Side-chain changes in a nanobody designed against a topoisomerase zinc finger domain protein

The target is a DNA topoisomerase type IA zinc finger domain-containing protein from Bacilli.

Target sequence: MIGTCPKCQHHIVDKGEFLGCDNYPECKFTLPKKWSGKTIPKKNIQELLEKGTTSEIKGFKSKKGKNFNAKLKIVENRVTFDFDK

Starting nanobody (VHH), numbered sequentially: EVQLVESGGGLVQAGDSLRLSCTASGRTIDDYNVAWFRQAPGKEREFVSVIYRDVGPDDYADSVRGRFSISADSAKNTVYLQMNSLKPEDTAVYYCAVVPKNVYVPKFFSEEYDHWGQGTQVTVSS

The two are predicted to dock like this:
Amino acid sequence: MIGTCPKCQHHIVDKGEFLGCDNYPECKFTLPKKWSGKTIPKKNIQELLEKGTTSEIKGFKSKKGKNFNAKLKIVENRVTFDFDK
Amino acid sequence: EVQLVESGGGLVQAGDSLRLSCTASGRTIDDYNVAWFRQAPGKEREFVSVIYRDVGPDDYADSVRGRFSISADSAKNTVYLQMNSLKPEDTAVYYCAVVPKNVYVPKFFSEEYDHWGQGTQVTVSS
Repeated sequence: MIGTCPKCQHHIVDKGEFLGCDNYPECKFTLPKKWSGKTIPKKNIQELLEKGTTSEIKGFKSKKGKNFNAKLKIVENRVTFDFDK
Repeated sequence: EVQLVESGGGLVQAGDSLRLSCTASGRTIDDYNVAWFRQAPGKEREFVSVIYRDVGPDDYADSVRGRFSISADSAKNTVYLQMNSLKPEDTAVYYCAVVPKNVYVPKFFSEEYDHWGQGTQVTVSS
């Protein structure tokens, strides 16, 4: 459905405000549904869960209101902005 | 490694204001999203407020929204929690905690914050 947890291979489920592993609390892996003003497309969620990194996602909005683009990646079992191009 | 020290706690009356400080050393506080949590006796640690650096607006628990405000002073390497209209139910040990600003952690997910201060006691009597 959403995907397989990359940390423990259980299922990623909708937790309301975020996506998380259904093996909680044994597995505390989470990822955003929306981050920095941008709803993360389903295809990028799937890339992240399957490959540990995404293609470039357009249309994030900084705290000061400026648009920026970035990839997401998993580092030490946490989802992280990747600004390398 | 970053180290955090909270200060500014104390005993006050209901309706009073108090400002807590979370001062960092070892690293600049500007590289972190900073959250305040609190823990009352016999209760679990609960989210109070978070200041983000690069993403999204600052946020607050519903129980404190409109009464508390979070801010930062980069020159002093410090994050503040201004607590107005204090109530007895605000009595708790207040902790600050941080994660790197580019890392996703749900705001209330305390076990995923990397570094914590020792806490400062706030007591609000009626």

All structures and binding outcomes described here come from computation, and none has been measured.

1. Arg53 to Pro, in CDR2, is expected to bind the target more tightly than the starting sequence. Both residues only graze target Lys63, but nearby Gly56 gains a backbone hydrogen bond to target Ser36 as Val55 loses contact with it. Proline may help by stiffening the loop and removing a positive charge near a lysine. This variant becomes the parent sequence.

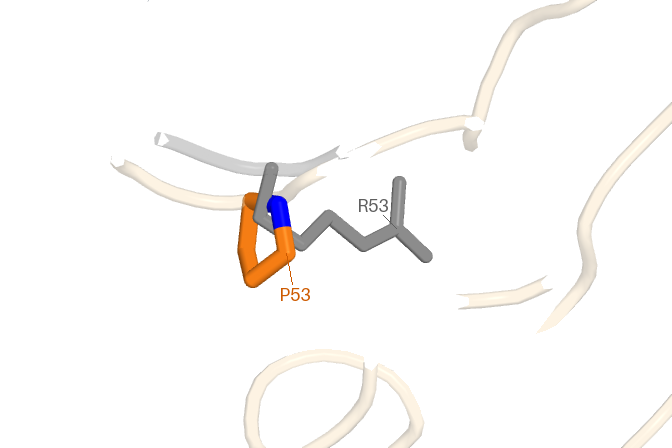
Arg53 to Pro, with the old side chain gray and the new one orange; target residues, blue in the close-ups, are too distant to appear here. Each close-up shows one of several predicted models, with close polar atoms joined by dashes; only those that persist from model to model count as bonds in the text.

2. The complex with the Asp58 to Tyr variant, in CDR2, is predicted to be far weaker than that of the parent sequence. Asp58 forms a salt bridge with target Lys63, which a bulky, neutral ring cannot reproduce. The variant cannot be placed reliably on the target, so the importance of the charge is an inference. Asp58 stays.

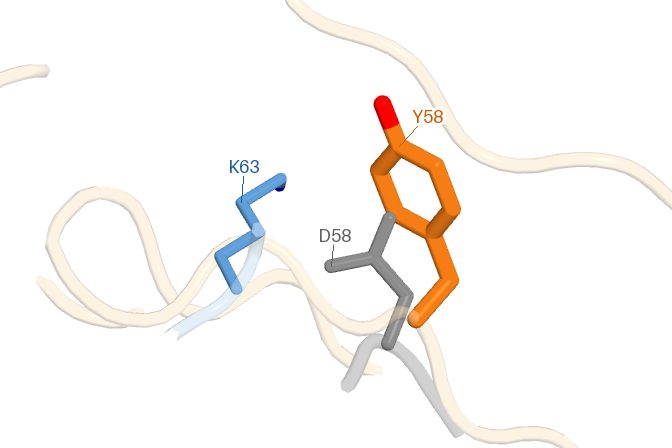
Asp58 to Tyr, overlaid on the parent's pose, with target Lys63.

3. A form combining Asn102 to Lys, Tyr104 to Glu and Phe108 to Tyr, all in CDR3, performs far worse than the parent sequence in the prediction. No dependable binding arrangement emerges. In the parent, Tyr104 lies against target Phe18, Thr30, Leu31, Pro32, Trp35 and Val79, a largely nonpolar surface where a carboxylate would probably be costly. The changes cannot be judged separately, and none is kept.

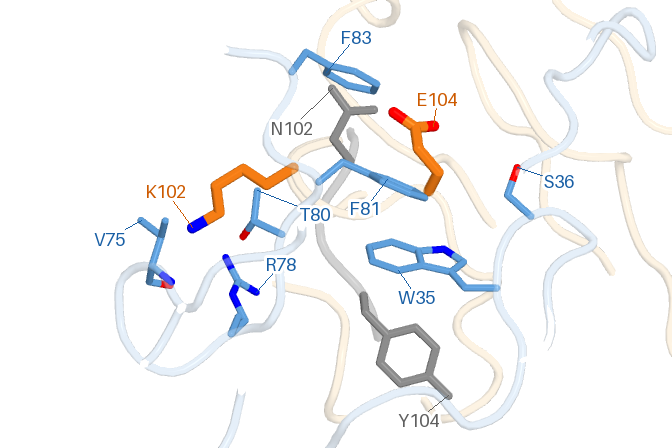
Tyr104 to Glu and Asn102 to Lys, overlaid on the parent's pose, with target residues including Trp35, Thr80 and Phe81.

4. One would expect Asn33 to Asp, in CDR1, to bind more weakly than the parent sequence. Neither residue makes lasting contact with the target. Binder Phe109 loses its contact with target Lys28, but the link to this change is unclear. Asn33 is retained.

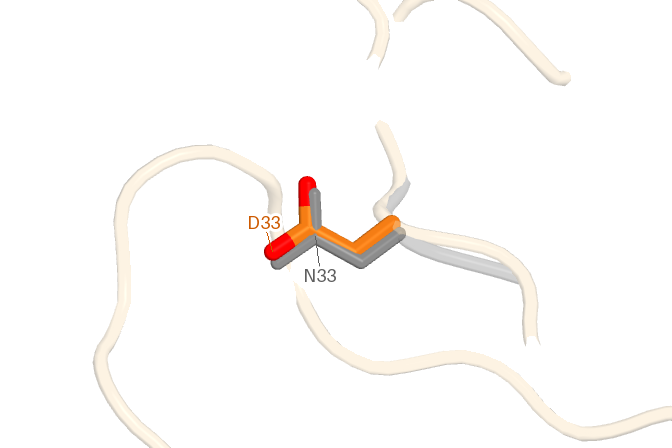
Asn33 to Asp, with no target residue near enough to draw.

5. With Asp54 to Thr, in CDR2, the modelled complex is about as tight as the parent's. Both residues form a main-chain hydrogen bond with the backbone of target Lys63. That bond needs no particular side chain, which probably explains the tolerance. The parent is unchanged.

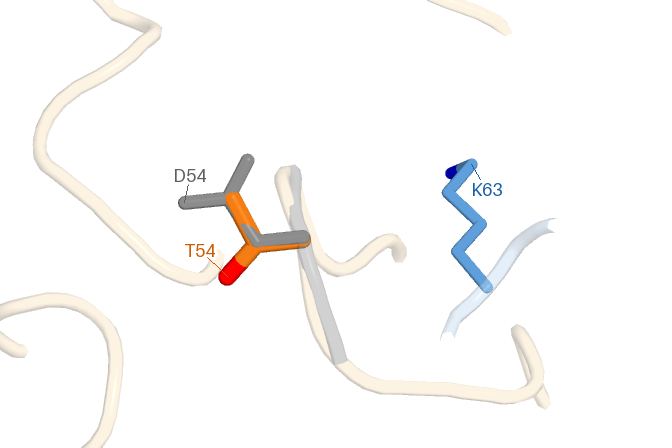
Asp54 to Thr, with target Lys63.

6. The Lys107 to Ser form, in CDR3, is predicted to perform worse than the parent sequence. Lys107 brushes target Glu17, whereas serine makes no persistent contact. Binder Phe108 also moves from target Glu17 to Phe18, and binder Phe109 leaves target Lys28. The lysine may supply electrostatic attraction despite its marginal contact, and it stays.

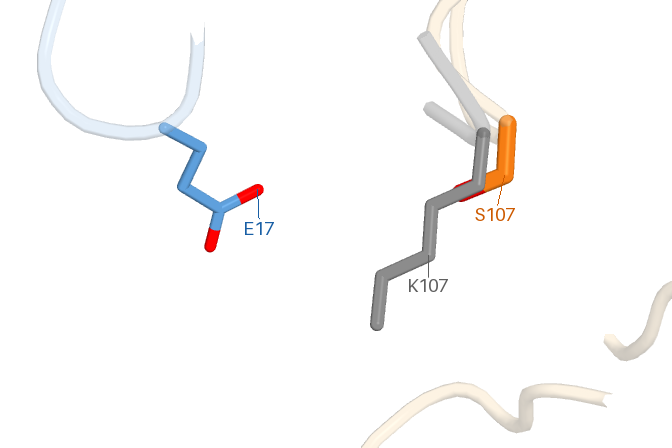
Lys107 to Ser, with target Glu17.

7. Asp114 to Leu, in CDR3, is expected to bind more weakly than the parent sequence. The aspartate forms a salt bridge with target Arg78, which leucine hardly reaches. New nonpolar contacts elsewhere, including binder Phe109 against target Phe18, apparently do not compensate for the lost charge pair. The change is discarded.

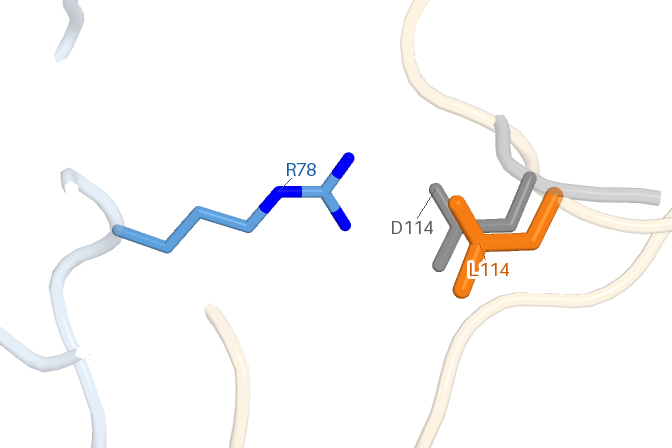
Asp114 to Leu, with target Arg78.

8. The complex with Glu112 to Tyr, in CDR3, is computed to be tighter than the parent's. Glu112 rests against target Lys28; tyrosine keeps that contact, extends to target Phe18 and Thr30, and makes a backbone hydrogen bond to target Arg78. Binder Phe109 leaves target Tyr24, Lys28 and Thr30 for Phe18. The broad tyrosine ring plausibly covers this partly aromatic surface better than glutamate can. This variant is the new parent sequence.

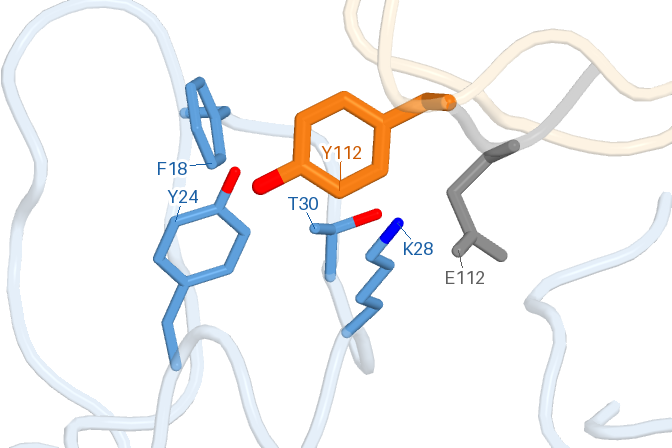
Glu112 to Tyr, with target Phe18, Tyr24, Lys28 and Thr30.

9. The Val55 to Ile form, in CDR2, performs on a par with the parent sequence in the model. Valine touches target Phe68 and Phe81, while isoleucine touches target Trp35 and Phe81. Binder Gly56 loses its backbone bond to target Lys61. Either branched hydrophobic side chain seems to suit this aromatic patch, and the change is not adopted.

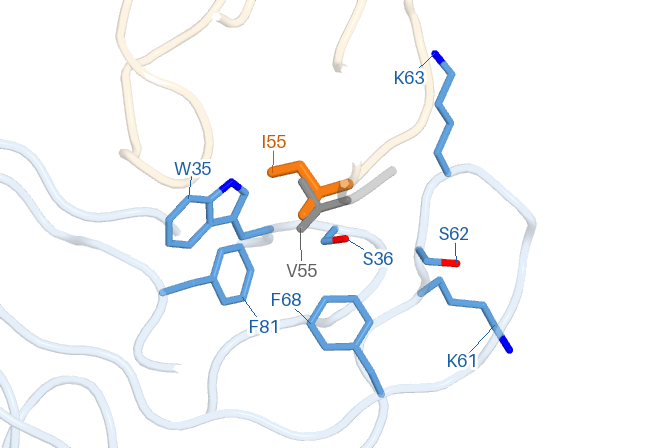
Val55 to Ile, with target residues including Trp35, Phe68 and Phe81.

10. One would expect the variant with Tyr52 to Arg in CDR2, plus Tyr104 to Asn and Tyr112 to Ser in CDR3, to bind far more weakly than the parent sequence. Its position on the target is unresolved. Small polar residues replace the rings that cover target Pro32 and Trp35 (Tyr104) and Phe18 and Lys28 (Tyr112), while arginine brings positive charge near target Lys63. Any of these could contribute, and all are dropped.

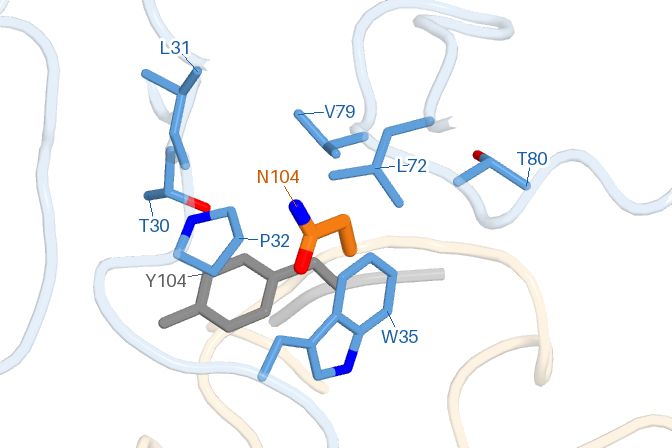
Tyr104 to Asn, overlaid on the parent's pose, with target residues including Leu31, Pro32, Trp35 and Val79.

11. With Asn102 to Asp, in CDR3, the complex is predicted to be about as tight as the parent's. Aspartate preserves the main-chain hydrogen bond with target Phe81 but gives up asparagine's packing against target Phe81 and Phe83. The backbone pairing therefore appears to matter more than that packing. Asn102 remains.

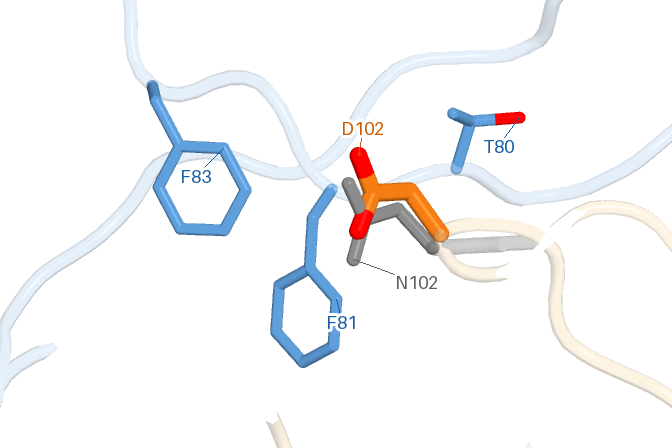
Asn102 to Asp, with target Thr80, Phe81 and Phe83.

12. The Phe108 to Asp form, in CDR3, has a poorer predicted performance than the parent sequence. The ring lies against target Glu17, whereas aspartate has no stable partner. Binder Glu111 also loses its hydrogen bond to target Tyr24, and binder Tyr104 its contact with target Thr30. Removing the ring may unsettle the loop, with charge repulsion a possible added cost. Phe108 is kept.

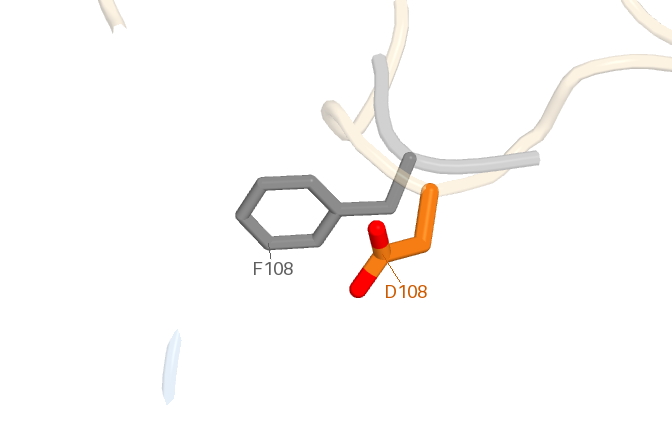
Phe108 to Asp, with the parent overlaid on the variant's pose and no target residue within drawing range.

13. Ile51 to Val in CDR2, together with Phe108 to Gly and Phe109 to His in CDR3, is expected to bind more weakly than the parent sequence. Either residue at position 51 just skims target Lys63. Gly108 and His109 both lack their predecessors' contact with target Glu17, though histidine still meets target Phe18, which binder Tyr112 now leaves. Reduced packing is a plausible cause, but no single change can be blamed. The parent stands.

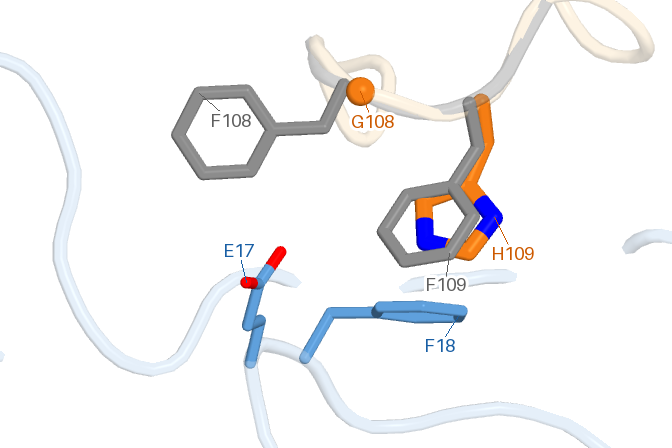
Phe109 to His and Phe108 to Gly, with target Glu17 and Phe18.

14. The modelled complex with Gly56 to Ser, in CDR2, is roughly as tight as the parent's. Glycine hydrogen-bonds through its backbone to target Ser36 and Lys61, and serine bonds only to the former. The position evidently has room for a small polar side chain, without computed benefit. Gly56 is retained.

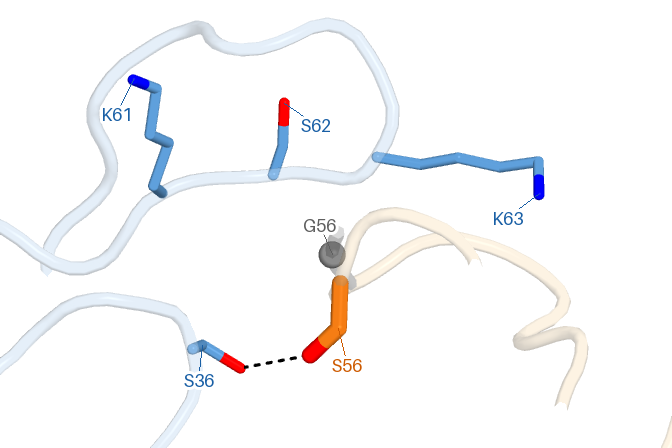
Gly56 to Ser, with target Ser36, Lys61, Ser62 and Lys63.

15. The Phe109 to Leu form, in CDR3, is predicted to perform on a par with the parent sequence. Leucine keeps the contact with target Phe18 and loses that with target Glu17. Binder Tyr104 and Phe108 now also reach target Phe18, as binder Tyr112 withdraws from it. An aliphatic side chain seems sufficient here, but the change is not carried forward.

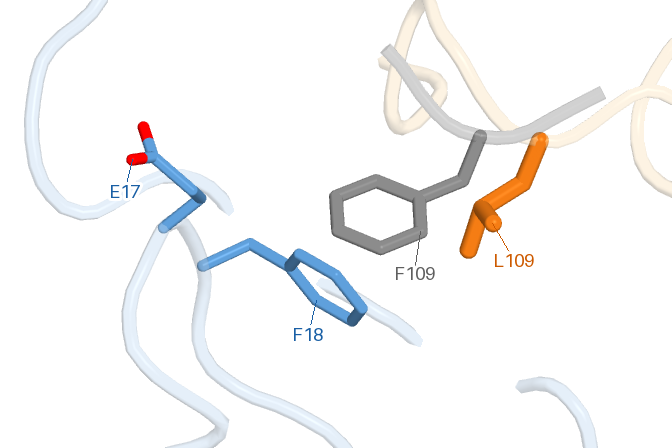
Phe109 to Leu, with target Glu17 and Phe18.

16. One would expect Pro106 to Asn, in CDR3, to bind more weakly than the parent sequence. Both residues touch target Phe18 and Thr30, but their surroundings differ. Binder Phe109 shifts from target Phe18 to Tyr24, and binder Glu111 trades its hydrogen bond with target Tyr24 for a salt bridge with target Lys28. Proline probably holds the loop in shape while offering a nonpolar face, and it stays.

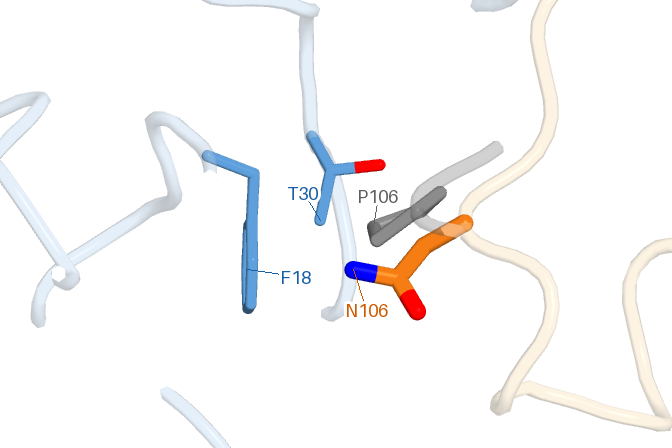
Pro106 to Asn, with target Phe18 and Thr30.

17. With Asn33 to Asp in CDR1, Val55 to Ile in CDR2 and Lys101 to Arg in CDR3, the complex is predicted to be tighter than the parent's. Ile55 exchanges target Phe68 for Trp35, keeps target Phe81 and adds a backbone bond with target Lys63. Binder Glu111 gains a backbone bond to target Lys28. Positions 33 and 101 make no sustained target contact before or after. Alone, Asp33 was unfavorable in an earlier parent and Ile55 was neutral, while Arg101 is untested by itself, so the gain can be assigned only to the combination. All three enter the parent sequence.

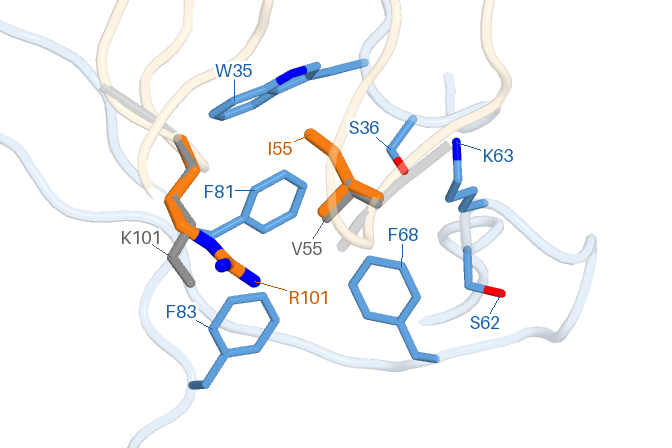
Val55 to Ile and Lys101 to Arg, with target residues including Trp35, Lys63 and Phe81.

18. The Tyr112 to Met form, in CDR3, performs worse than the parent sequence in the prediction. Tyrosine spans target Phe18, Tyr24, Lys28 and Thr30. Methionine abandons these for target Arg78, which it touches and binds through a backbone hydrogen bond. As glutamate also scores below tyrosine here, the surface appears to favor a flat ring over a flexible chain. Tyr112 remains.

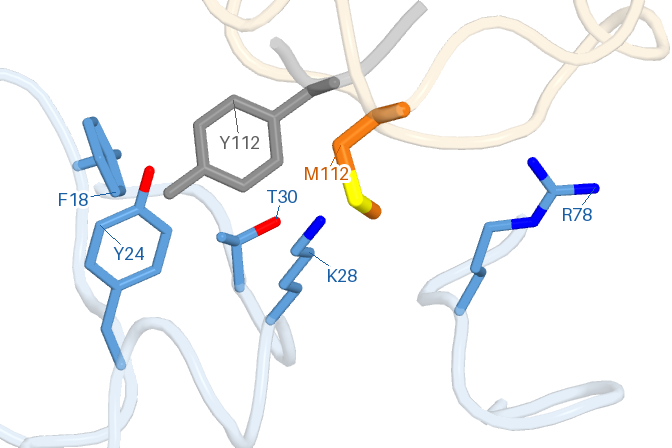
Tyr112 to Met, with target Phe18, Tyr24, Lys28, Thr30 and Arg78.

19. Phe108 to Gly, in CDR3, is expected to bind more weakly than the parent sequence. Contact with target Glu17 disappears, binder Phe109 slides from target Phe18 to Tyr24 and Thr30, and binder Glu111 loses its backbone bond to target Lys28. Since uncharged glycine and acidic aspartate both carry a cost, loss of the ring is the likely common cause. The change is rejected.

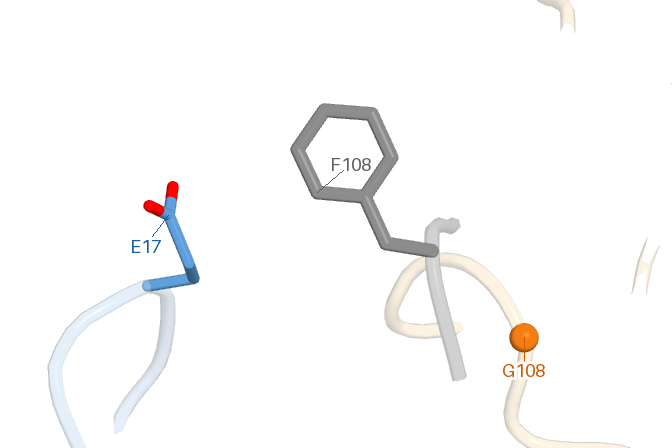
Phe108 to Gly, with target Glu17.

The best design is variant 17, which carries Asn33 to Asp, Arg53 to Pro, Val55 to Ile, Lys101 to Arg and Glu112 to Tyr. It is predicted to bind far more tightly than the starting nanobody, through a confidently modelled interface.

Final sequence: EVQLVESGGGLVQAGDSLRLSCTASGRTIDDYDVAWFRQAPGKEREFVSVIYPDIGPDDYADSVRGRFSISADSAKNTVYLQMNSLKPEDTAVYYCAVVPRNVYVPKFFSEYYDHWGQGTQVTVSS

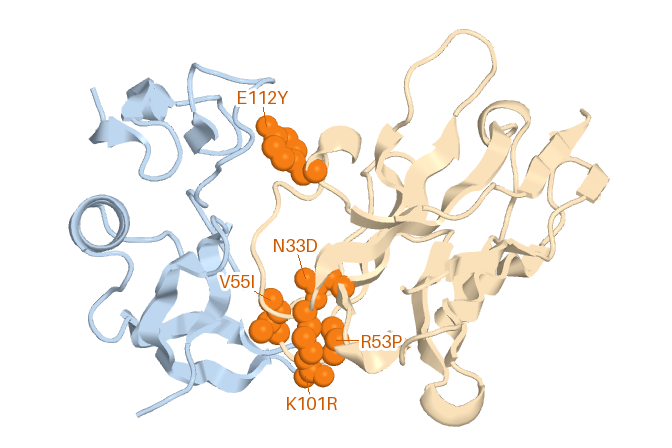
The final complex, with the target pale blue, the binder pale orange and the side chains that differ from the start as orange spheres.

Against this target, the predictions favor a CDR3 that pairs its backbone with target Val79 and Phe81 and covers the neighboring surface with rings. Binder Tyr104 occupies the nonpolar patch around target Leu31, Pro32 and Trp35, although its replacements were tested only in combinations. Tyr112 suits the surface formed by target Phe18, Tyr24, Lys28 and Thr30. Pro106 and Phe108 appear to support the loop, while position 109 accepts phenylalanine or leucine against target Phe18.

In CDR2, the predictions favor proline at position 53 and a branched hydrophobic residue at 55, beside target Phe81. They also favor acidic binder residues opposite the target's basic ones, with Asp58 at Lys63 and Asp114 at Arg78, and the binder's Lys107 near target Glu17. Binder positions 54, 56 and 102, which hydrogen-bond through the main chain, tolerate the small substitutions tried. The changes to avoid are those that break either salt bridge, remove Pro106 or the charge at 107, or replace the rings at 104, 108 and 112 with small, charged or flexible side chains.